# Shaping a nanobody against an ABC transporter ATPase

The target is an ABC transporter ATPase from Reichenbachiella, possibly a single domain of it.

Target sequence: MIVPFDQMPESARVWIYQANKSFEPQDLRLIQEEATQFLTGWAAHGAPLKSAFKVLHDKFLILSVDESLNQASGCSIDASVGLVRNLAQKLNVDFFDRTQVCFILQDEIFESPISELKTHIENGKIKKDTLTFNHLVPTIQELNASWIVPAQDSWIKRYF

Starting nanobody, numbered sequentially along the chain: QVQLQESGGGLVQPGGSLRLSCAASGFTVRSYIMYWVRQAPGEGREWVSVIRAGSDSTYYADSVKGRFTIARDNVKNTLYLLMDSLKSDDTAVYYCAALNVLAERASGRVHWGQGTQVTVSS

Backbone model:
């Protein structure tokens, strides 16, 4: 059972998928169509899952489930990863490259491989105060409060 | 329409104090990452301080830590920067900025105020 994202409670579980490119309008239309179709029928334990999706910053796909009435199963979660793999193929993007780190520089997202982080820090492009993304936030509450944080407040702090 | 209006800048002697204000409209300051950025003449923009969306967790650049305090008044929808122990190196235009954590598009992700001048001079 899909609902608008703004109707999901703050306790709702989230998954964040970072694309390796910025979405174009045709990409957004395809995501809307495919995610709506999947979430409308998304179920666990023989009952619907209350769910939502959102695309943020033209780059991140957010899936959310409210487990207060019906908890997701391992099979249900595997099915939702299947949606994202299908989108990756149709959009010709990679949602699963964990070696790419995003930062906000001025008004733009800057994407860097992990292997280059030390260099960017040494040349001053990335600083302790540079905003970055924590995709491991577990709920909408943490998405609002802790998804975008200064680099010194993230796992990246080890590179300073 | 999102708008940010800074005020409270001025001329102050070294060791003095100032409070900058940033009045916000068109959004709730609690819902956005709010921050102060400064720009000295002929230099790039330097991040100063950040307060998280949805909490009172705060962060400071090393150059201002212990001297500056960022604060948010959710009732007045206003961001503050309390600056103590001012040094000549703090002379800059100070900008308030707001980042929409849940922005859908890349455009409109960050909003800027017009800036307020702080001059620290004997």
């Amino acid at each position: 059972m899909i609902v608008p994202f703004d109707q999901m409670p703050e306790s709702a579980r989230v998954w964040i998928y970072q694309a390796n490119k910025s979405f174009e309008p045709q990409d957004l239309r395809l995501i809307q169509e495919e995610a709506t179709q999947f979430l409308t029928g998304w179920a666990a334990h023989g009952a619907p899952l209350k769910s939502a999706f959102k695309v943020l910053h033209d780059k991140f796909l957010i899936l959310s489930v409210d487990e207060s009435l019906n908890q997701a199963s391992g099979c249900s979660i595997d099915a939702s990863v299947g949606l994202v793999r299908n989108l990756a193929q149709k959009l010709n993007v990679d949602f699963f490259d964990r070696t790419q780190v995003c930062f906000i520089l001025q008004d733009e997202i800057f994407e860097s491989p992990i292997s280059e982080l030390k260099t960017h820090i040494e040349n001053g492009k990335i600083k302790k105060d540079t905003l970055t993304f924590n995709h491991l936030v577990p709920t909408i509450q943490e998405l609002n409060a802790s998804w975008i944080v200064p680099a010194q407040d993230s796992w990246i702090k080890r590179y300073f | 329409q999102v708008q940010l209006q800074e005020s409270g800048g001025g001329l102050v002697q070294p060791g003095g104090s100032l409070r900058l204000s940033c009045a916000a409209s068109g959004f709730t300051v609690r819902s956005y990452i709010m921050y102060w950025v400064r720009q000295a003449p002929g230099e790039g923009r330097e991040w100063v301080s950040v307060i998280r969306a949805g909490s009172d967790s705060t962060y400071y650049a090393d150059s201002v830590k212990g001297r500056f305090t960022i604060a948010r008044d959710n009732v007045k929808n206003t961001l503050y920067l309390l600056m103590d122990s001012l040094k000549s190196d703090d002379t800059a235009v100070y900008y308030c900025a707001a980042l929409n954590v849940l922005a859908e598009r890349a455009s409109g992700r960050v909003h800027w105020g017009q800036g307020t001048q702080v001059t620290v001079s004997s």

None of these binders has been made or tested, so every structure and outcome is a prediction.

## 1. Valine 101 to leucine

This CDR3 swap ranks far worse than the starting design, which remains the template, our running best. Val101 rests against the target's Trp147 while its backbone hydrogen-bonds to the target's His57. With leucine, the nanobody cannot be placed reliably, perhaps because the longer side chain does not fit.

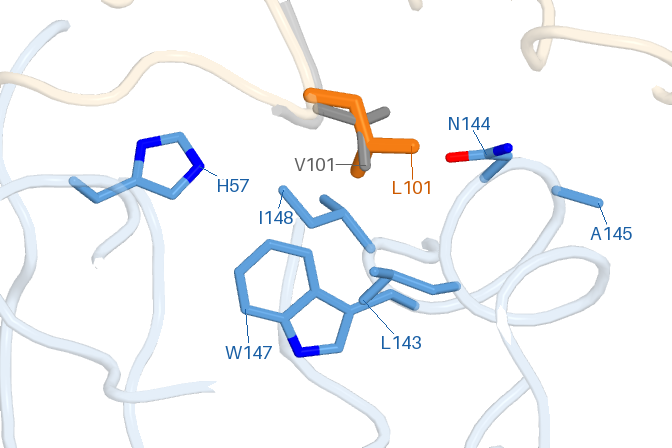
Valine 101 (gray) to leucine (orange), with target residues including His57 and Trp147 in blue. Throughout, dashed lines are the polar contacts of just the one model drawn; a bond that most other predictions lack is treated as absent in the text.

## 2. Arginine 109 to leucine

The modelled interface deteriorates with leucine at this CDR3 position. Arg109 hydrogen-bonds to the target's His57 and Asp107 backbone and leans on its Ile109. Leucine touches several target residues nearby but loses those interactions, and its hydrocarbon side chain cannot donate hydrogen bonds.

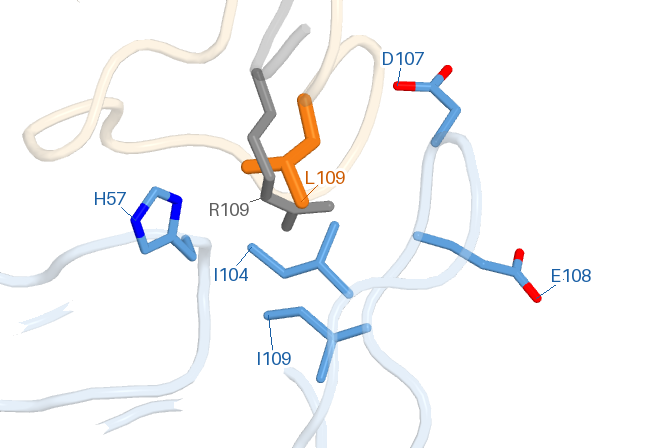
Arginine 109 to leucine, beside the target's His57, Asp107 and Ile109.

## 3. Alanine 53 to serine

This CDR2 swap is predicted to be neutral and is not kept. Ala53 only grazes the target's Asn144 and Ala145. Serine adds a hydrogen bond to the Asn144 backbone, which may merely replace one with water.

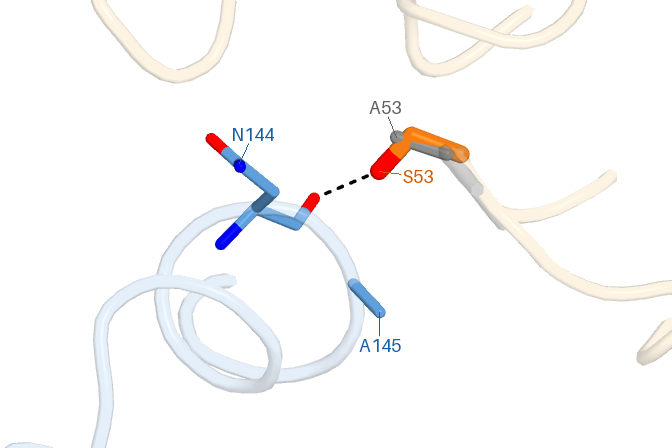
Alanine 53 to serine, near the target's Asn144 and Ala145.

## 4. Serine 57 to lysine

Lysine here is predicted to be advantageous, and the variant becomes the template. Ser57, in CDR2, has no lasting target contact, whereas lysine forms a salt bridge with the target's Asp153. Its length and positive charge probably both matter.

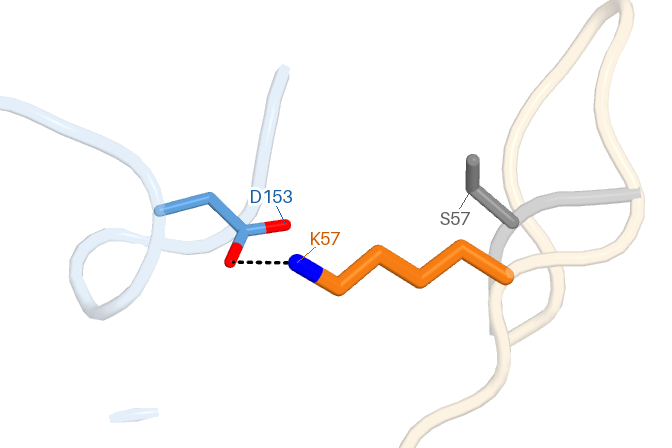
Serine 57 to lysine, with the target's Asp153.

## 5. Glutamate 104 to arginine

Reversing this CDR3 charge is predicted to be highly damaging. The backbone hydrogen bonds to the target's His57 and Asp58 survive, but the salt bridge and packing with its Lys54 disappear. That lysine presumably favors an acidic partner over another positive charge.

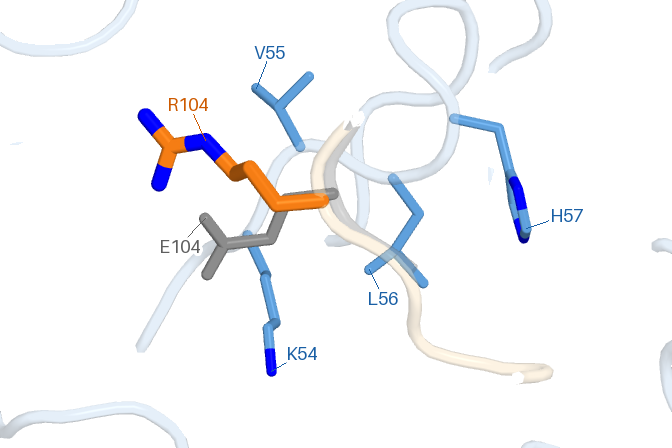
Glutamate 104 to arginine, alongside the target's Lys54 and His57.

## 6. Arginine 109 to serine

The serine variant ranks worse than the template. It only brushes the target's His57, giving up arginine's hydrogen bonds and its contact with the target's Ile109. Serine is polar, but it seems too short to reach the same partners.

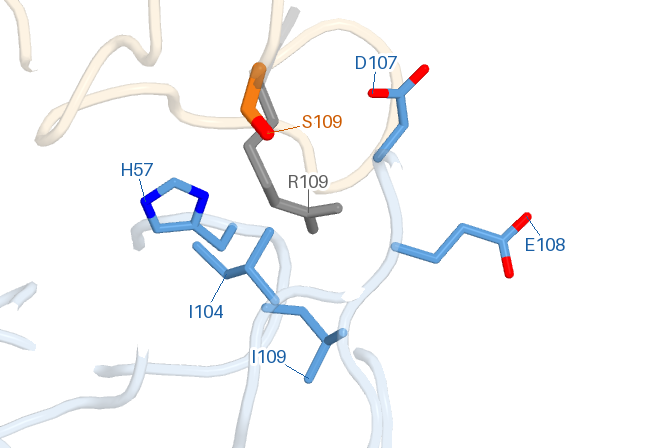
Arginine 109 to serine, with the target's His57, Asp107 and Ile109.

## 7. Alanine 103 to isoleucine

This swap is predicted to be severely deleterious. Ala103, in CDR3, pairs backbone to backbone with the target's His57. Isoleucine leaves no trustworthy model of the complex, possibly because its branched bulk keeps the main chains apart.

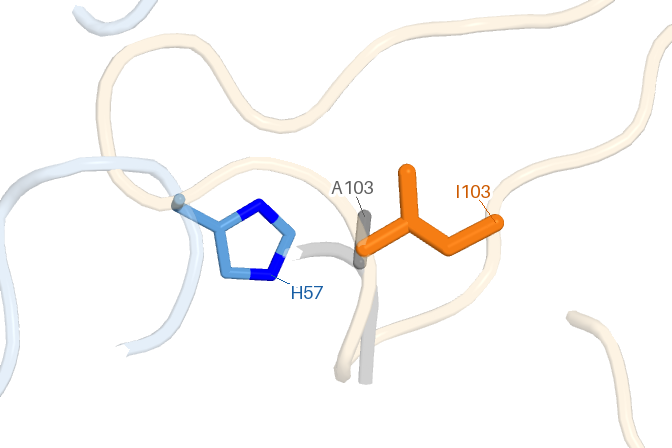
Alanine 103 to isoleucine, laid onto the template's pose beside the target's His57.

## 8. Leucine 99 to threonine

Threonine at this CDR3 position ranks far worse. Leu99 nestles against the target's Ile104 and Ile148, and a shorter, more polar residue would probably cover them poorly. The variant's placement is too uncertain to confirm this.

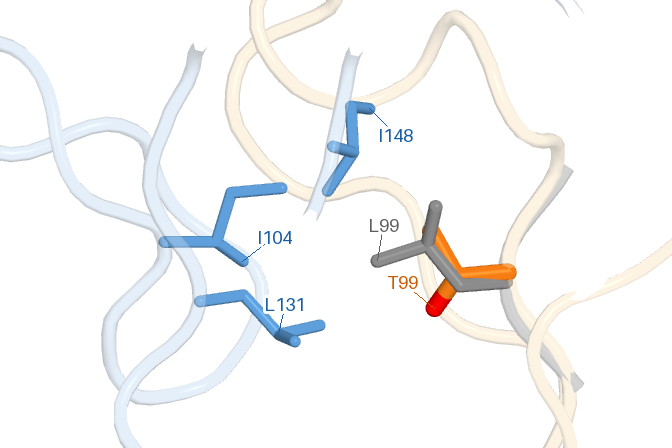
Leucine 99 to threonine, overlaid on the template's pose near the target's Ile104, Leu131 and Ile148.

## 9. Leucine 99 to phenylalanine

With phenylalanine, the modelled interface deteriorates. The ring keeps leucine's contacts and also reaches the target's His57 and Leu131, so the contacts alone do not explain the result. Taken with threonine, it suggests a preference for a medium-sized hydrophobic residue.

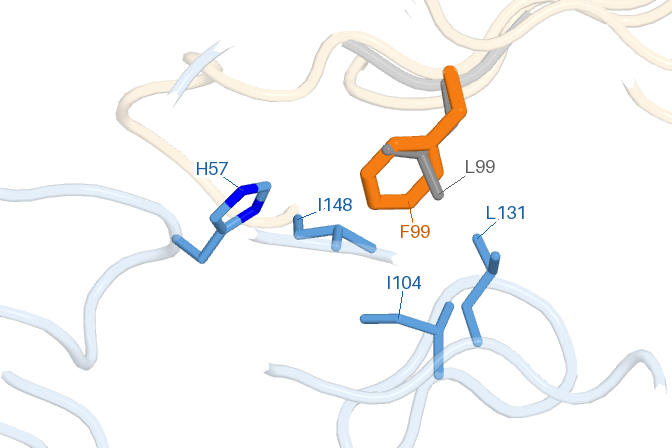
Leucine 99 to phenylalanine, among the target's His57, Ile104, Leu131 and Ile148.

## 10. Leucine 102 to tyrosine

This CDR3 swap is predicted to be beneficial and joins Lys57 in the template. Leucine touches the target's Leu56 and Leu143. Tyrosine keeps both, extends to the target's Phe5, Lys54 and Asn144, and hydrogen-bonds to that asparagine. A ring with a polar tip appears to suit this mixed surface, even though nearby CDR3 residues shed some contacts.

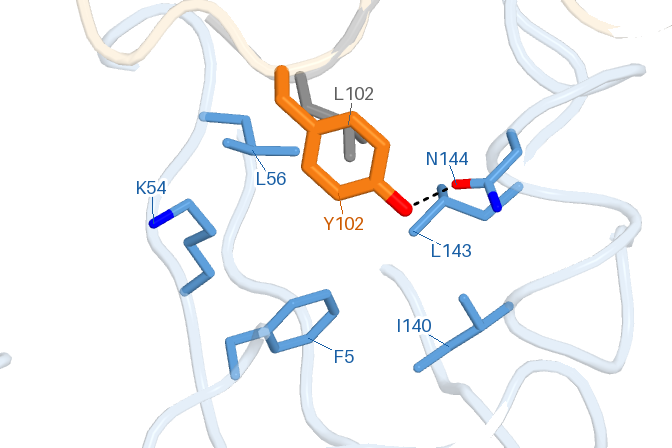
Leucine 102 to tyrosine, with the target's Phe5, Leu56, Leu143 and Asn144.

## 11. Tyrosine 102 to aspartate

Aspartate ranks far worse than the new template, and no dependable binding arrangement emerges. The swap likely strips away the ring's packing and puts a charge beside the target's Phe5, Leu56 and Leu143, where shedding water would be costly.

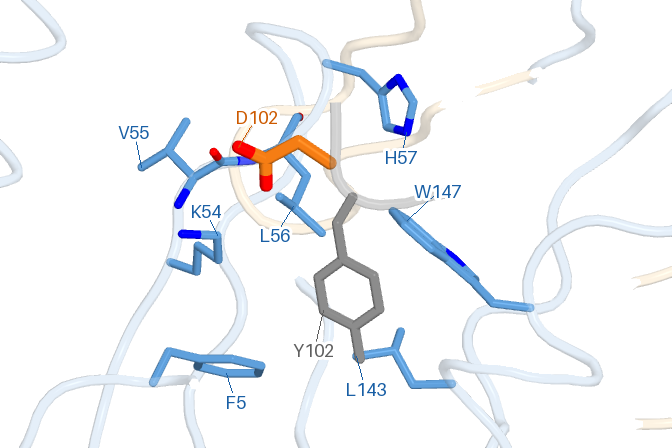
Tyrosine 102 to aspartate, laid onto the template's pose by the target's Phe5, Leu56 and Leu143.

## 12. Isoleucine 33 to leucine

This CDR1 swap is predicted to be damaging. Both isomers sit against the target's Leu131 and Ile148, so the local contacts offer no explanation. Elsewhere, the binder's Lys57 loses its salt bridge to the target's Asp153, hinting that the altered branching shifts the fit.

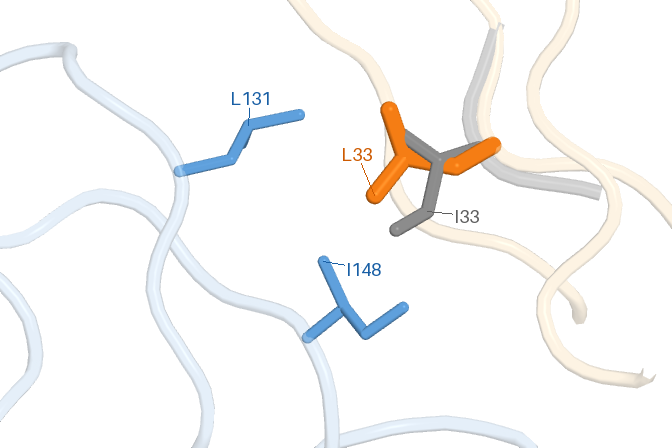
Isoleucine 33 to leucine, next to the target's Leu131 and Ile148.

## 13. Glycine 54 to arginine

The modelled interface improves, and Arg54 is carried forward with Lys57 and Tyr102. Glycine, in CDR2, scarcely reaches the target's Ala145, while arginine lies along both Asn144 and Ala145. The binder's Arg52 also gains contact with the target's Pro150. Arg54 forms no salt bridge here, so added packing is the likelier cause.

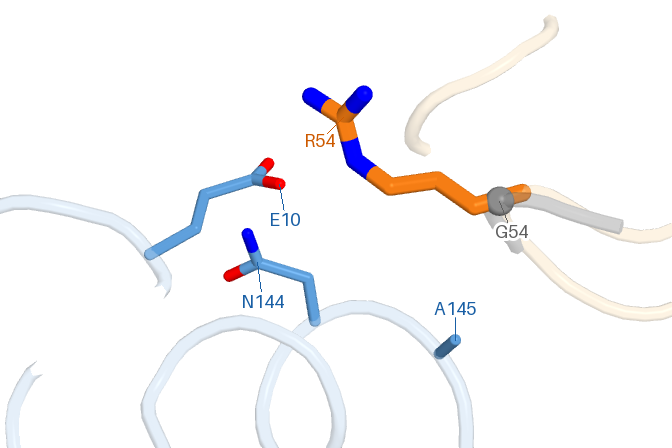
Glycine 54 to arginine, with the target's Glu10, Asn144 and Ala145.

## 14. Tyrosine 102 to glutamine

Glutamine is predicted to be deleterious. It hydrogen-bonds to the target's Lys54 and Asn144 and still touches Leu56, but loses Phe5 and Leu143. Polar bonds apparently cannot make up for the ring's hydrophobic coverage.

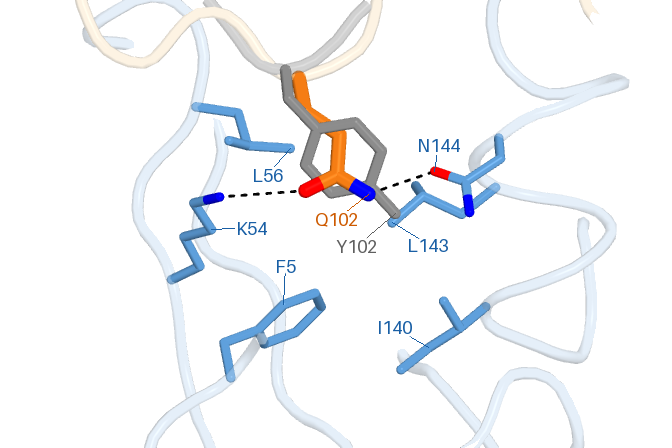
Tyrosine 102 to glutamine, amid the target's Phe5, Lys54, Leu56 and Asn144.

## 15. Arginine 105 to leucine

This variant ranks far worse than the template. Arg105, in CDR3, lies against the target's Asp58 and forms a salt bridge with it. Leucine cannot pair with that charge, which may be why the complex has no convincing predicted arrangement.

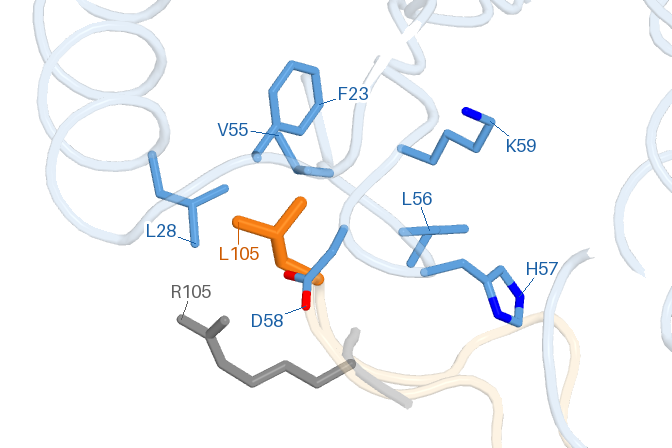
Arginine 105 to leucine, superimposed on the template's pose near the target's His57, Asp58 and Lys59.

## 16. Arginine 109 to tyrosine

The modelled interface deteriorates sharply. Tyrosine contacts the target's His57, Ile104 and Asp107, and its backbone hydrogen-bonds to Asp107, but arginine's hydrogen bonds are gone. The binder's Ile33, Arg52 and Trp112 also lose interactions, suggesting that the disturbance spreads.

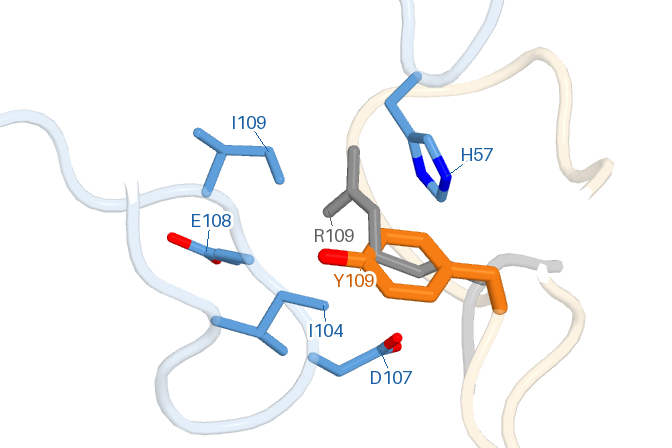
Arginine 109 to tyrosine, beside the target's His57, Ile104 and Asp107.

## 17. Arginine 109 to leucine on the current template

In this setting, leucine is predicted to be strongly damaging. It again trades arginine's hydrogen bonds for packing, and now the binder's Lys57 loses its salt bridge while Ile33 and Arg52 lose contacts. Those wider losses may explain why the cost exceeds that in variant 2.

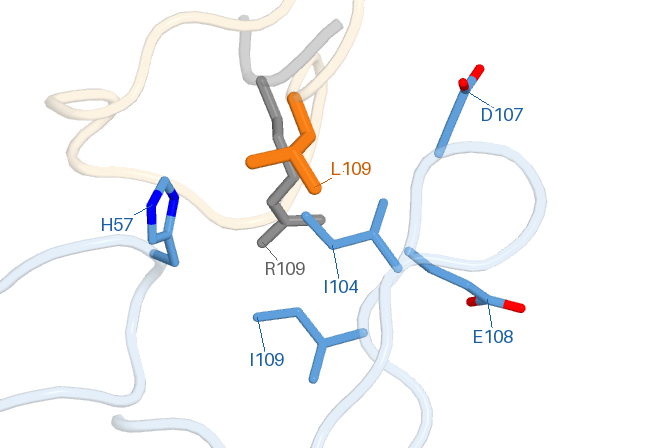
Arginine 109 to leucine, with the target's His57, Ile104 and Asp107.

## 18. Tyrosine 102 to arginine

Arginine here ranks worse. It keeps the contact with the target's Phe5 and the hydrogen bond to Asn144, and adds a salt bridge to Asp6. However, it no longer covers the target's Lys54, Leu56 or Leu143, which probably matters more than the new charge pair.

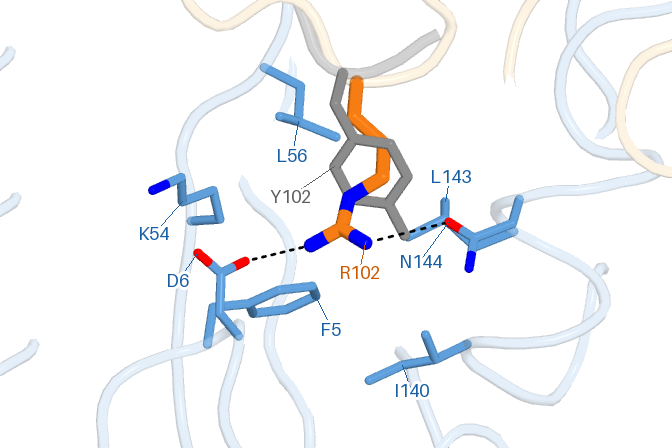
Tyrosine 102 to arginine, among the target's Phe5, Asp6, Leu56 and Asn144.

## What the predictions favor

The best design combines serine 57 to lysine, leucine 102 to tyrosine and glycine 54 to arginine. It ranks far better than the start, and its interface is modelled with confidence.

Final nanobody: QVQLQESGGGLVQPGGSLRLSCAASGFTVRSYIMYWVRQAPGEGREWVSVIRARSDKTYYADSVKGRFTIARDNVKNTLYLLMDSLKSDDTAVYYCAALNVYAERASGRVHWGQGTQVTVSS

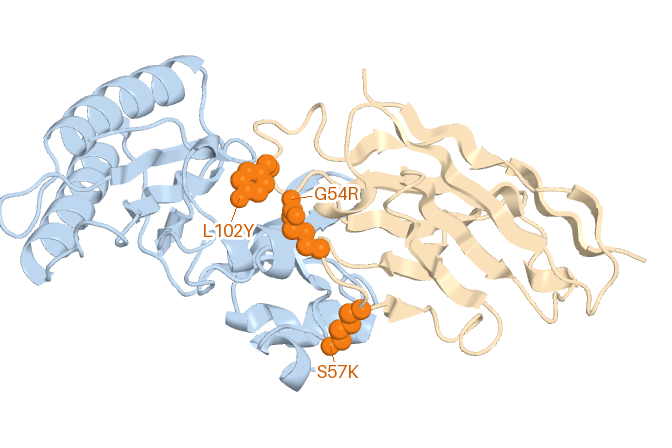
The final complex, with the target in pale blue, the binder in pale orange and side chains that differ from the start as orange spheres.

CDR3 carries much of the modelled interface. Its Val101, Ala103 and Glu104 make backbone hydrogen bonds around the target's His57 and Asp58, and compact side chains are favored at 101 and 103. Charges should complement the target, with Glu104 facing its Lys54 and Arg105 facing its Asp58. At binder position 109, arginine outranks every replacement tried, probably because it combines reach with hydrogen bonding.

The hydrophobic sites appear selective about shape. The predictions favor Leu99 and Ile33 around the target's Ile148, and Tyr102 across its Phe5, Leu56 and Leu143 with a hydrogen bond to Asn144. In CDR2 they favor long, basic side chains: Arg54 for packing, and Lys57 to join Arg52 and Tyr59 at the target's Asp153.

The swaps to avoid are those that enlarge binder positions 101 or 103, break the charge pairs at 104 and 105, remove Arg109, reshape Leu99 or Ile33, or exchange the ring at 102 for a polar or charged chain.